Side-chain substitutions in a nanobody against an Xcc1710-like domain

The nanobody covers a surface of strands, loops and a helical segment on an Xcc1710-like domain-containing protein from Betaproteobacteria. Hydrophobic side chains lie there among acidic and basic ones. All structures and changes in binding described here are computational predictions, and none has been checked by measurement.

Target sequence: MKLHEQRVAHLNTVTGYGPGYIEINGARHAGNLIVVAAAVQSWAVAGFESLQRQDFDPVLSHEPEVVLLGTGLRHRLVHPALTASLARAGVALEAMDTRAACRTYNILVSDGRRVAGALLQEVAGS

Starting nanobody: QVQLQESGGGLVQPGGSLRLSCAASGSTDSIIGMGWYRQVPGKERELVATILRSGNTLFADSARGRFTISRGNAKNTVYLQMNNLKPEDTAVYYCWSITVEDFSEKTWGQGTQVTVSS

This is the structural model for those sequences.
């Protein structure tokens, strides 16, 4: 499925997604991703269940106001200790399913917020 | 579908305060975020504040420090507390929401007028 294609100059936006990929500015990206206005990066994490505070260091290097954690096909609850450790670093974490994270990212980045998408991808489980 | 109803607008003197309310109804379980935009006559709508499902908030620079956004106990009502109001805050304030189910657009309320003048 594709999001509405937006030609916003110099701004990474999610333009679509499907099984195993997220499309950023028309280009398909497989695997877990970090997306910010100025950069798209692979996110080298094993998966949701193994997430640790240091996995967010490459995300936090972009100095976001908020990190949108896409937890895959469904919203999954983050361990409170992880949320608390990010808050101590001055960074809000908002977890939601990955498609919701893509939509929320697009709205916030288009409104000029410093938002980072930390997006886990999951193939269909059934 | 989500429907949004704003209230709390009015006339206030510079330096005064107002509290805007937005009540959501309908399919409210799907709401990811709610917030406020404003529109000065002749200009495009601009972001004021956002509150996300977990309570995280974001503010435009013009609102930071003077405005706060909060959610009521039932989580279907959002409040914008506006303090130290200035004439440049005069605008129509629109509530908006995002849901998990539809990419196509923000849902908007009808707007409430805030006028700051002596």
């Amino acid at each position: 499925m594709k999001l509405h294609e937006q030609r916003v100059a110099h701004l990474n936006t999610v333009t679509g997604y499907g099984p195993g990929y997220i499309e950023i500015n028309g280009a398909r990206h497989a695997g877990n991703l970090i997306v910010v206005a100025a950069a798209v990066q692979s996110w080298a994490v094993a998966g949701f269940e193994s997430l640790q505070r240091q996995d967010f260091d490459p995300v936090l290097s972009h100095e976001p106001e908020v990190v949108l954690l896409g937890t895959g096909l469904r919203h999954r609850l983050v361990h409170p200790a992880l949320t608390a450790s990010l808050a101590r670093a001055g960074v809000a974490l908002e977890a939601m399913d990955t498609r919701a994270a893509c939509r929320t990212y697009n709205i916030l980045v288009s409104d000029g917020r410093r938002v980072a998408g930390a997006l886990l991808q999951e193939v269909a489980g059934s | 579908q989500v429907q949004l109803q704003e209230s709390g607008g009015g006339l206030v003197q510079p330096g005064g305060s107002l509290r805007l309310s937005c009540a959501a109804s309908g399919s409210t379980d799907s709401i990811i975020g709610m917030g406020w935009y404003r529109q000065v006559p002749g200009k495009e709508r601009e972001l004021v504040a956002t509150i996300l499902r977990s309570g995280n908030t974001l503010f435009a620079d013009s609102a930071r420090g003077r405005f706060t956004i909060s959610r009521g106990n039932a989580k279907n009502t959002v409040y914008l507390q506006m303090n130290n109001l200035k004439p440049e805050d005069t605008a129509v304030y629109y509530c908006w929401s995002i849901t998990v189910e539809d990419f196509s657009e923000k849902t908007w309320g009808q707007g409430t007028q805030v006028t700051v003048s002596s």

Residues are numbered sequentially along each chain, without an antibody numbering scheme. Initially, the binder's CDR2 lies along the target strand around E94, while CDR1 and CDR3 reach the helix bearing target A100 and I107. Framework residues Y37 and L47 meet target D111. Each candidate is built on the current lead, beginning with the starting nanobody, and is compared with it.

Candidate 1. F103L+K106R alters CDR3, where F103 packs on target Y17 and K106 only grazes target I107. Evaluating the pair suggests better predicted binding, and this becomes the current lead. L103 makes little contact, but R106 packs on target I107 and forms a salt bridge with target D111. Arginine's longer reach plausibly helps, although the two substitutions are not separated.

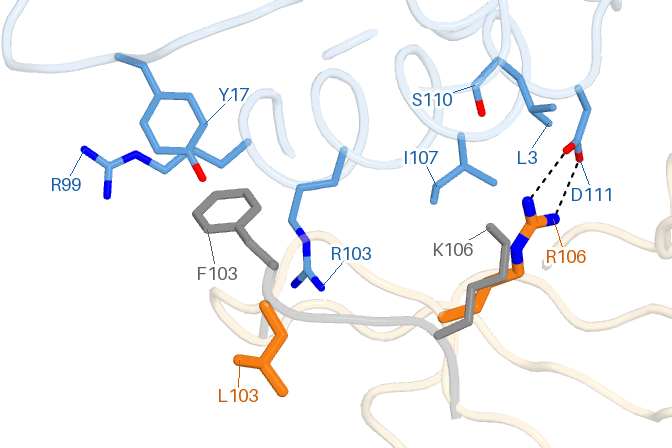
F103L+K106R near target Y17, R103, I107 and D111, with old side chains in gray, new ones in orange and target residues in blue. Dashes in these pictures mark polar contacts in a single prediction; the text goes by what most predictions agree on, which may be fewer bonds.

Candidate 2. N56S+E101S changes two loops. In CDR2, N56 packs on target A92 and hydrogen-bonds to target E94 and the L93 backbone; in CDR3, the E101 backbone bonds to target R103. Predicted binding under these substitutions is impaired, so the lead stands. S56 keeps only the E94 bond, probably being too short for the other contacts, and S101 loses its bond. Either loss could matter.

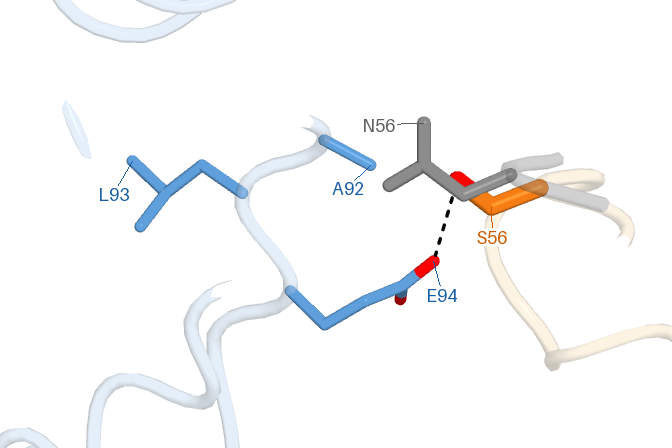
N56S beside target A92, L93 and E94.

Candidate 3. S54G+I98H replaces a CDR2 serine, bonded to target E94 through side chain and backbone, and a CDR3 isoleucine that packs on target I107. If both are introduced, binding is expected to improve, and they are carried forward. G54 retains the backbone bond. H98 spreads across target R103, T104 and I107, and binder W96 regains contact with I107. A flat, polar ring may suit this partly polar helix face well enough to offset the lost hydroxyl.

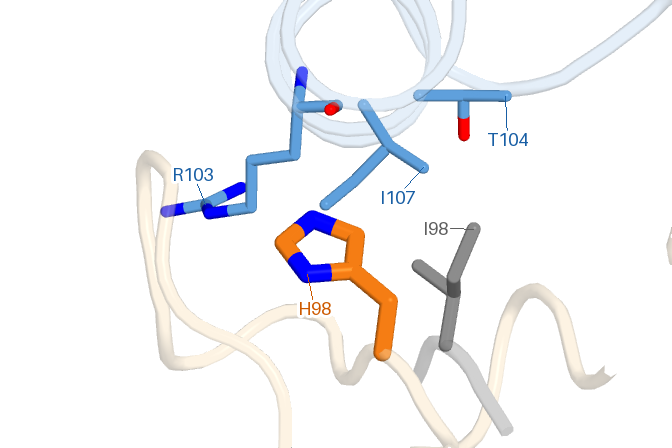
I98H beside target R103, T104 and I107.

Candidate 4. The variant assessed here is I32L, at a CDR1 residue that packs on target A100. Its predicted binding is stronger than the current lead's, and it takes over. L32 touches target R103 as well as A100. The two side chains are isomers, so the gain probably comes from shape, with leucine branching farther from the backbone.

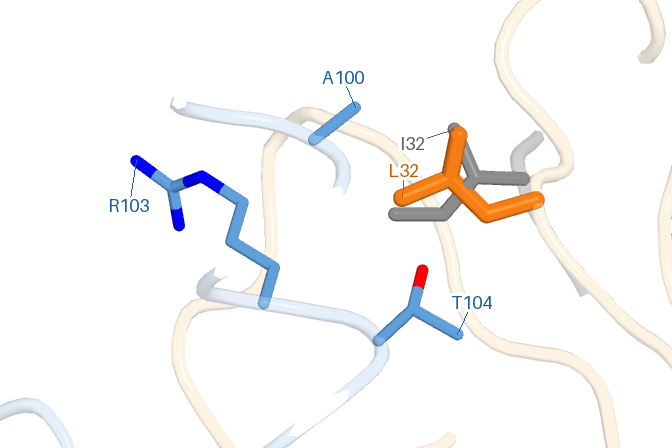
I32L beside target A100, R103 and T104.

Candidate 5. G55I+F59N concerns CDR2, where G55 scarcely reaches target E94 and the F59 backbone bonds to target R113. Swapping in the pair leaves a far weaker binder by prediction, and it is discarded. The contacts are essentially unchanged and do not explain the drop. The loop may need glycine's conformational freedom, or the phenylalanine ring may support the nanobody's own structure.

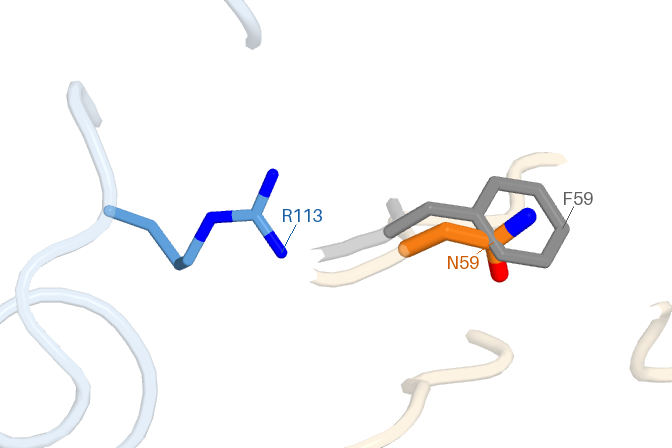
F59N beside target R113.

Candidate 6. R106M replaces the CDR3 arginine that packs on target I107 and pairs with target D111. The calculation suggests far poorer binding, so arginine stays. M106 still packs on I107 but cannot form the salt bridge, and new CDR2 contacts with target E94 do not compensate. This single substitution argues that the positive charge matters here.

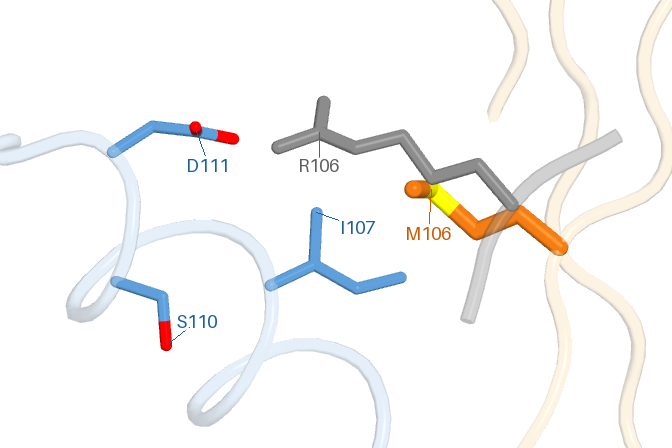
R106M beside target I107, S110 and D111.

Candidate 7. G55L alters only the CDR2 glycine at the fringe of target E94. Modelled binding under this substitution is impaired, and the lead is retained. L55 gains no real contact. Together with the isoleucine variant, this suggests that a bulky side chain here strains the loop and earns nothing from the target.

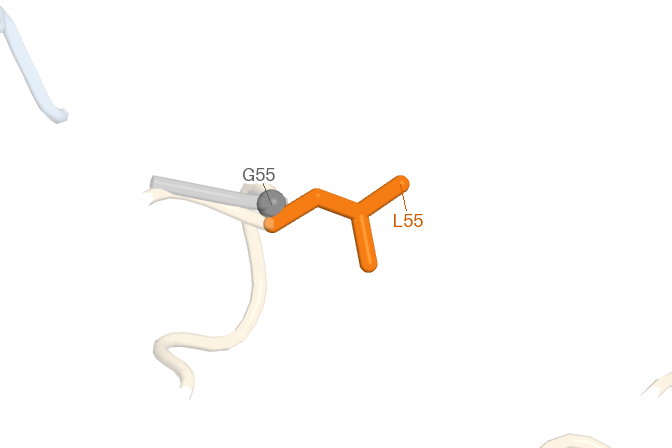
G55L, with no target residue close enough to be drawn.

Candidate 8. N56Y+F59V replaces the CDR2 residue contacting target A92, L93 and E94, along with the one whose backbone bonds to target R113. If these are introduced, binding is predicted to weaken, so neither is kept. V59 preserves its backbone bond. Y56 packs on target V66, A92 and E94 and bonds to E94 through its backbone, but the L93 bond disappears. Extra packing may be a poor exchange for asparagine's hydrogen bonds, though V59 could also contribute.

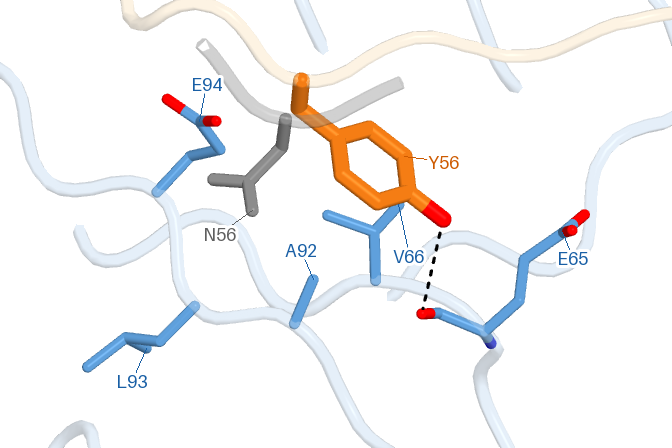
N56Y beside target E65, V66, A92, L93 and E94.

Candidate 9. Next comes V100E+D102T, at two CDR3 residues whose backbones bond to target R103. Its computed binding is stronger, making it the current lead. Both bonds persist, and E100 sits near target D97, a like charge that would normally be unfavorable. The contacts do not account for the improvement.

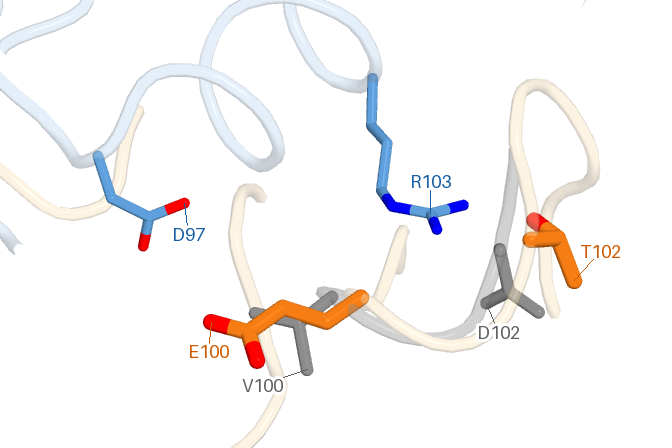
V100E+D102T near target D97 and R103.

Candidate 10. L58Y+T102A replaces a CDR2 leucine packed on target E65, L108 and R113, and the CDR3 threonine whose backbone bonds to target R103. Swapping them in is expected to give a far weaker binder, and the lead is unchanged. A102 keeps the backbone bond. Y58 packs only on target V66, while binder N56 loses its contacts with target A92 and L93. The ring may be too large for the site and displace CDR2, although a cost from A102 cannot be excluded.

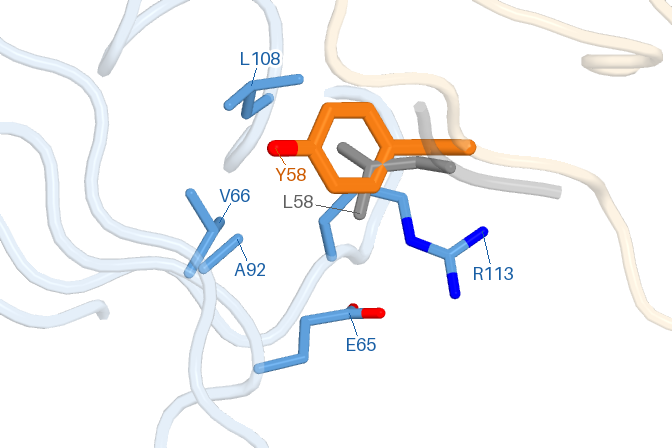
L58Y among target E65, V66, A92, L108 and R113.

Candidate 11. L32F+N56Y puts aromatic rings where CDR1 touches target A100 and R103 and where CDR2 meets target A92, L93 and E94. Modelling suggests poorer binding, and the candidate is set aside. F32 trades target R103 for M96. Y56 adds a hydrogen bond to target E65 but again lacks the one to L93. That loss is common to all three candidates that replace N56, though none changes it alone.

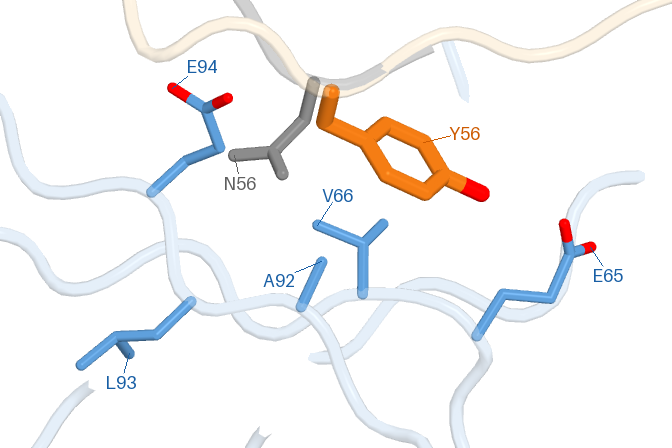
N56Y near target E65, V66, A92, L93 and E94.

Candidate 12. T102G+R106K alters the CDR3 residues that bond to target R103 and D111, respectively. Predicted binding under the pair is impaired, so the lead holds. The backbone bond, the salt bridge and the packing on target I107 all survive, though binder L52 loses target L108. Glycine may loosen the loop, or lysine may pair less effectively than arginine; the contacts do not settle which.

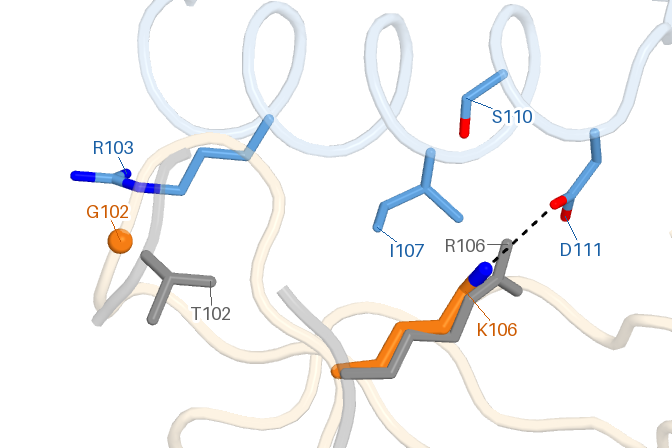
T102G+R106K near target R103, I107, S110 and D111.

Candidate 13. L52W+L103Y enlarges two leucines. In CDR2, L52 packs on target E94 and L108; in CDR3, L103 now packs on target T15 and R103, with a backbone bond to target N106. If both are introduced, binding is predicted to weaken sharply, and they are rejected. No reliable bound arrangement emerges, so new contacts cannot be assigned. Crowding by either ring is a plausible cause.

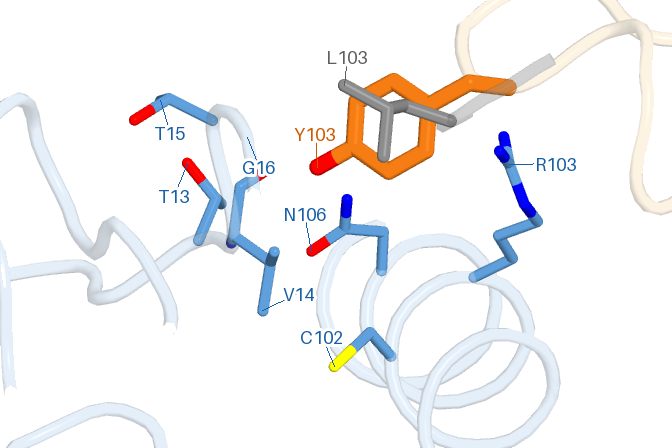
L103Y laid onto the current lead's pose, near target T15, R103 and N106.

Candidate 14. G33A+G54Y+S104T spans all three CDRs. G33 has no steady target contact, the G54 backbone bonds to target E94, and S104 brushes target N106 and I107. This variant's predicted binding is stronger, and it becomes the current lead. Y54 keeps the backbone bond, packs on target H75, E94, A95 and M96, and hydrogen-bonds to H75. Binder R53 and N56 gain backbone bonds to E94, T104 packs on target N106, and A33 still has no steady contact. Tyrosine covering additional surface is the likeliest explanation, but its effect is not isolated.

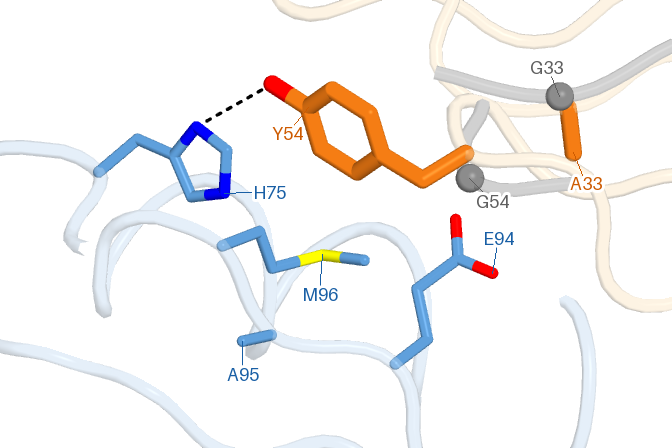
G54Y and G33A, with target H75, E94, A95 and M96.

Candidate 15. Y54V+L58R replaces that CDR2 tyrosine and the leucine now packed on target E65, V66 and L108. Swapping in the pair leaves a far weaker predicted binder, so the lead remains. The complex cannot be modelled with confidence. Valine probably covers less surface than the ring, while arginine would bring bulk and charge to a partly hydrophobic site near target R113.

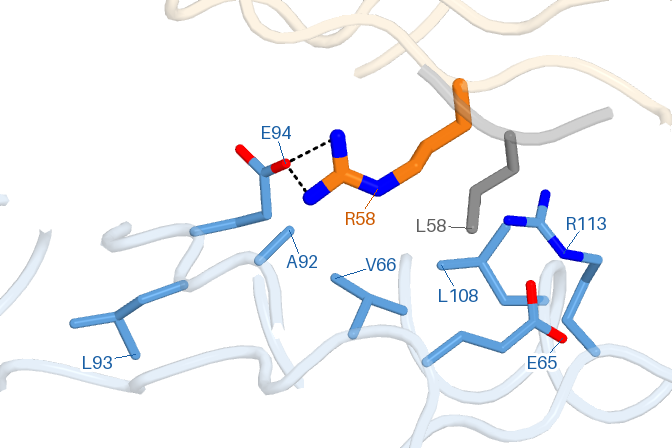
L58R laid onto the current lead's pose, near target E65, V66, L108 and R113.

The best design overall is candidate 14, which has a confidently modelled interface and far better predicted binding than the start. Relative to the starting nanobody it carries I32L+G33A+S54Y+I98H+V100E+D102T+F103L+S104T+K106R.

Final nanobody: QVQLQESGGGLVQPGGSLRLSCAASGSTDSILAMGWYRQVPGKERELVATILRYGNTLFADSARGRFTISRGNAKNTVYLQMNNLKPEDTAVYYCWSHTEETLTERTWGQGTQVTVSS

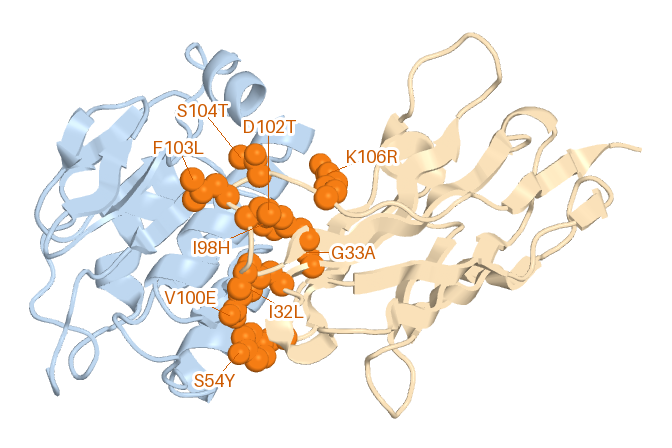
The final complex, with the target pale blue, the binder pale orange and side chains that differ from the start as orange spheres.

The predictions favor a binder that holds both the target's helix and its E94 strand. On the helix, single substitutions support leucine at binder position 32, against target A100 and R103, and a positive charge at binder position 106, preferably arginine, against target D111. Binder H98 and W96 cover target I107, while CDR3 backbone groups bond to target R103 and N106. The framework contacts of Y37 and L47 with target D111 remain, but were never varied.

Along the strand, the predictions favor tyrosine at binder position 54 reaching target H75, glycine at 55, asparagine at 56 bonding to target L93 and E94, and compact leucines at 52 and 58 against target L108. They most clearly disfavor an uncharged residue at binder position 106 and bulk at 55. Larger side chains at binder positions 32, 52, 56, 58 and 103, and replacements for F59, also fare poorly, though that evidence comes only from combined substitutions.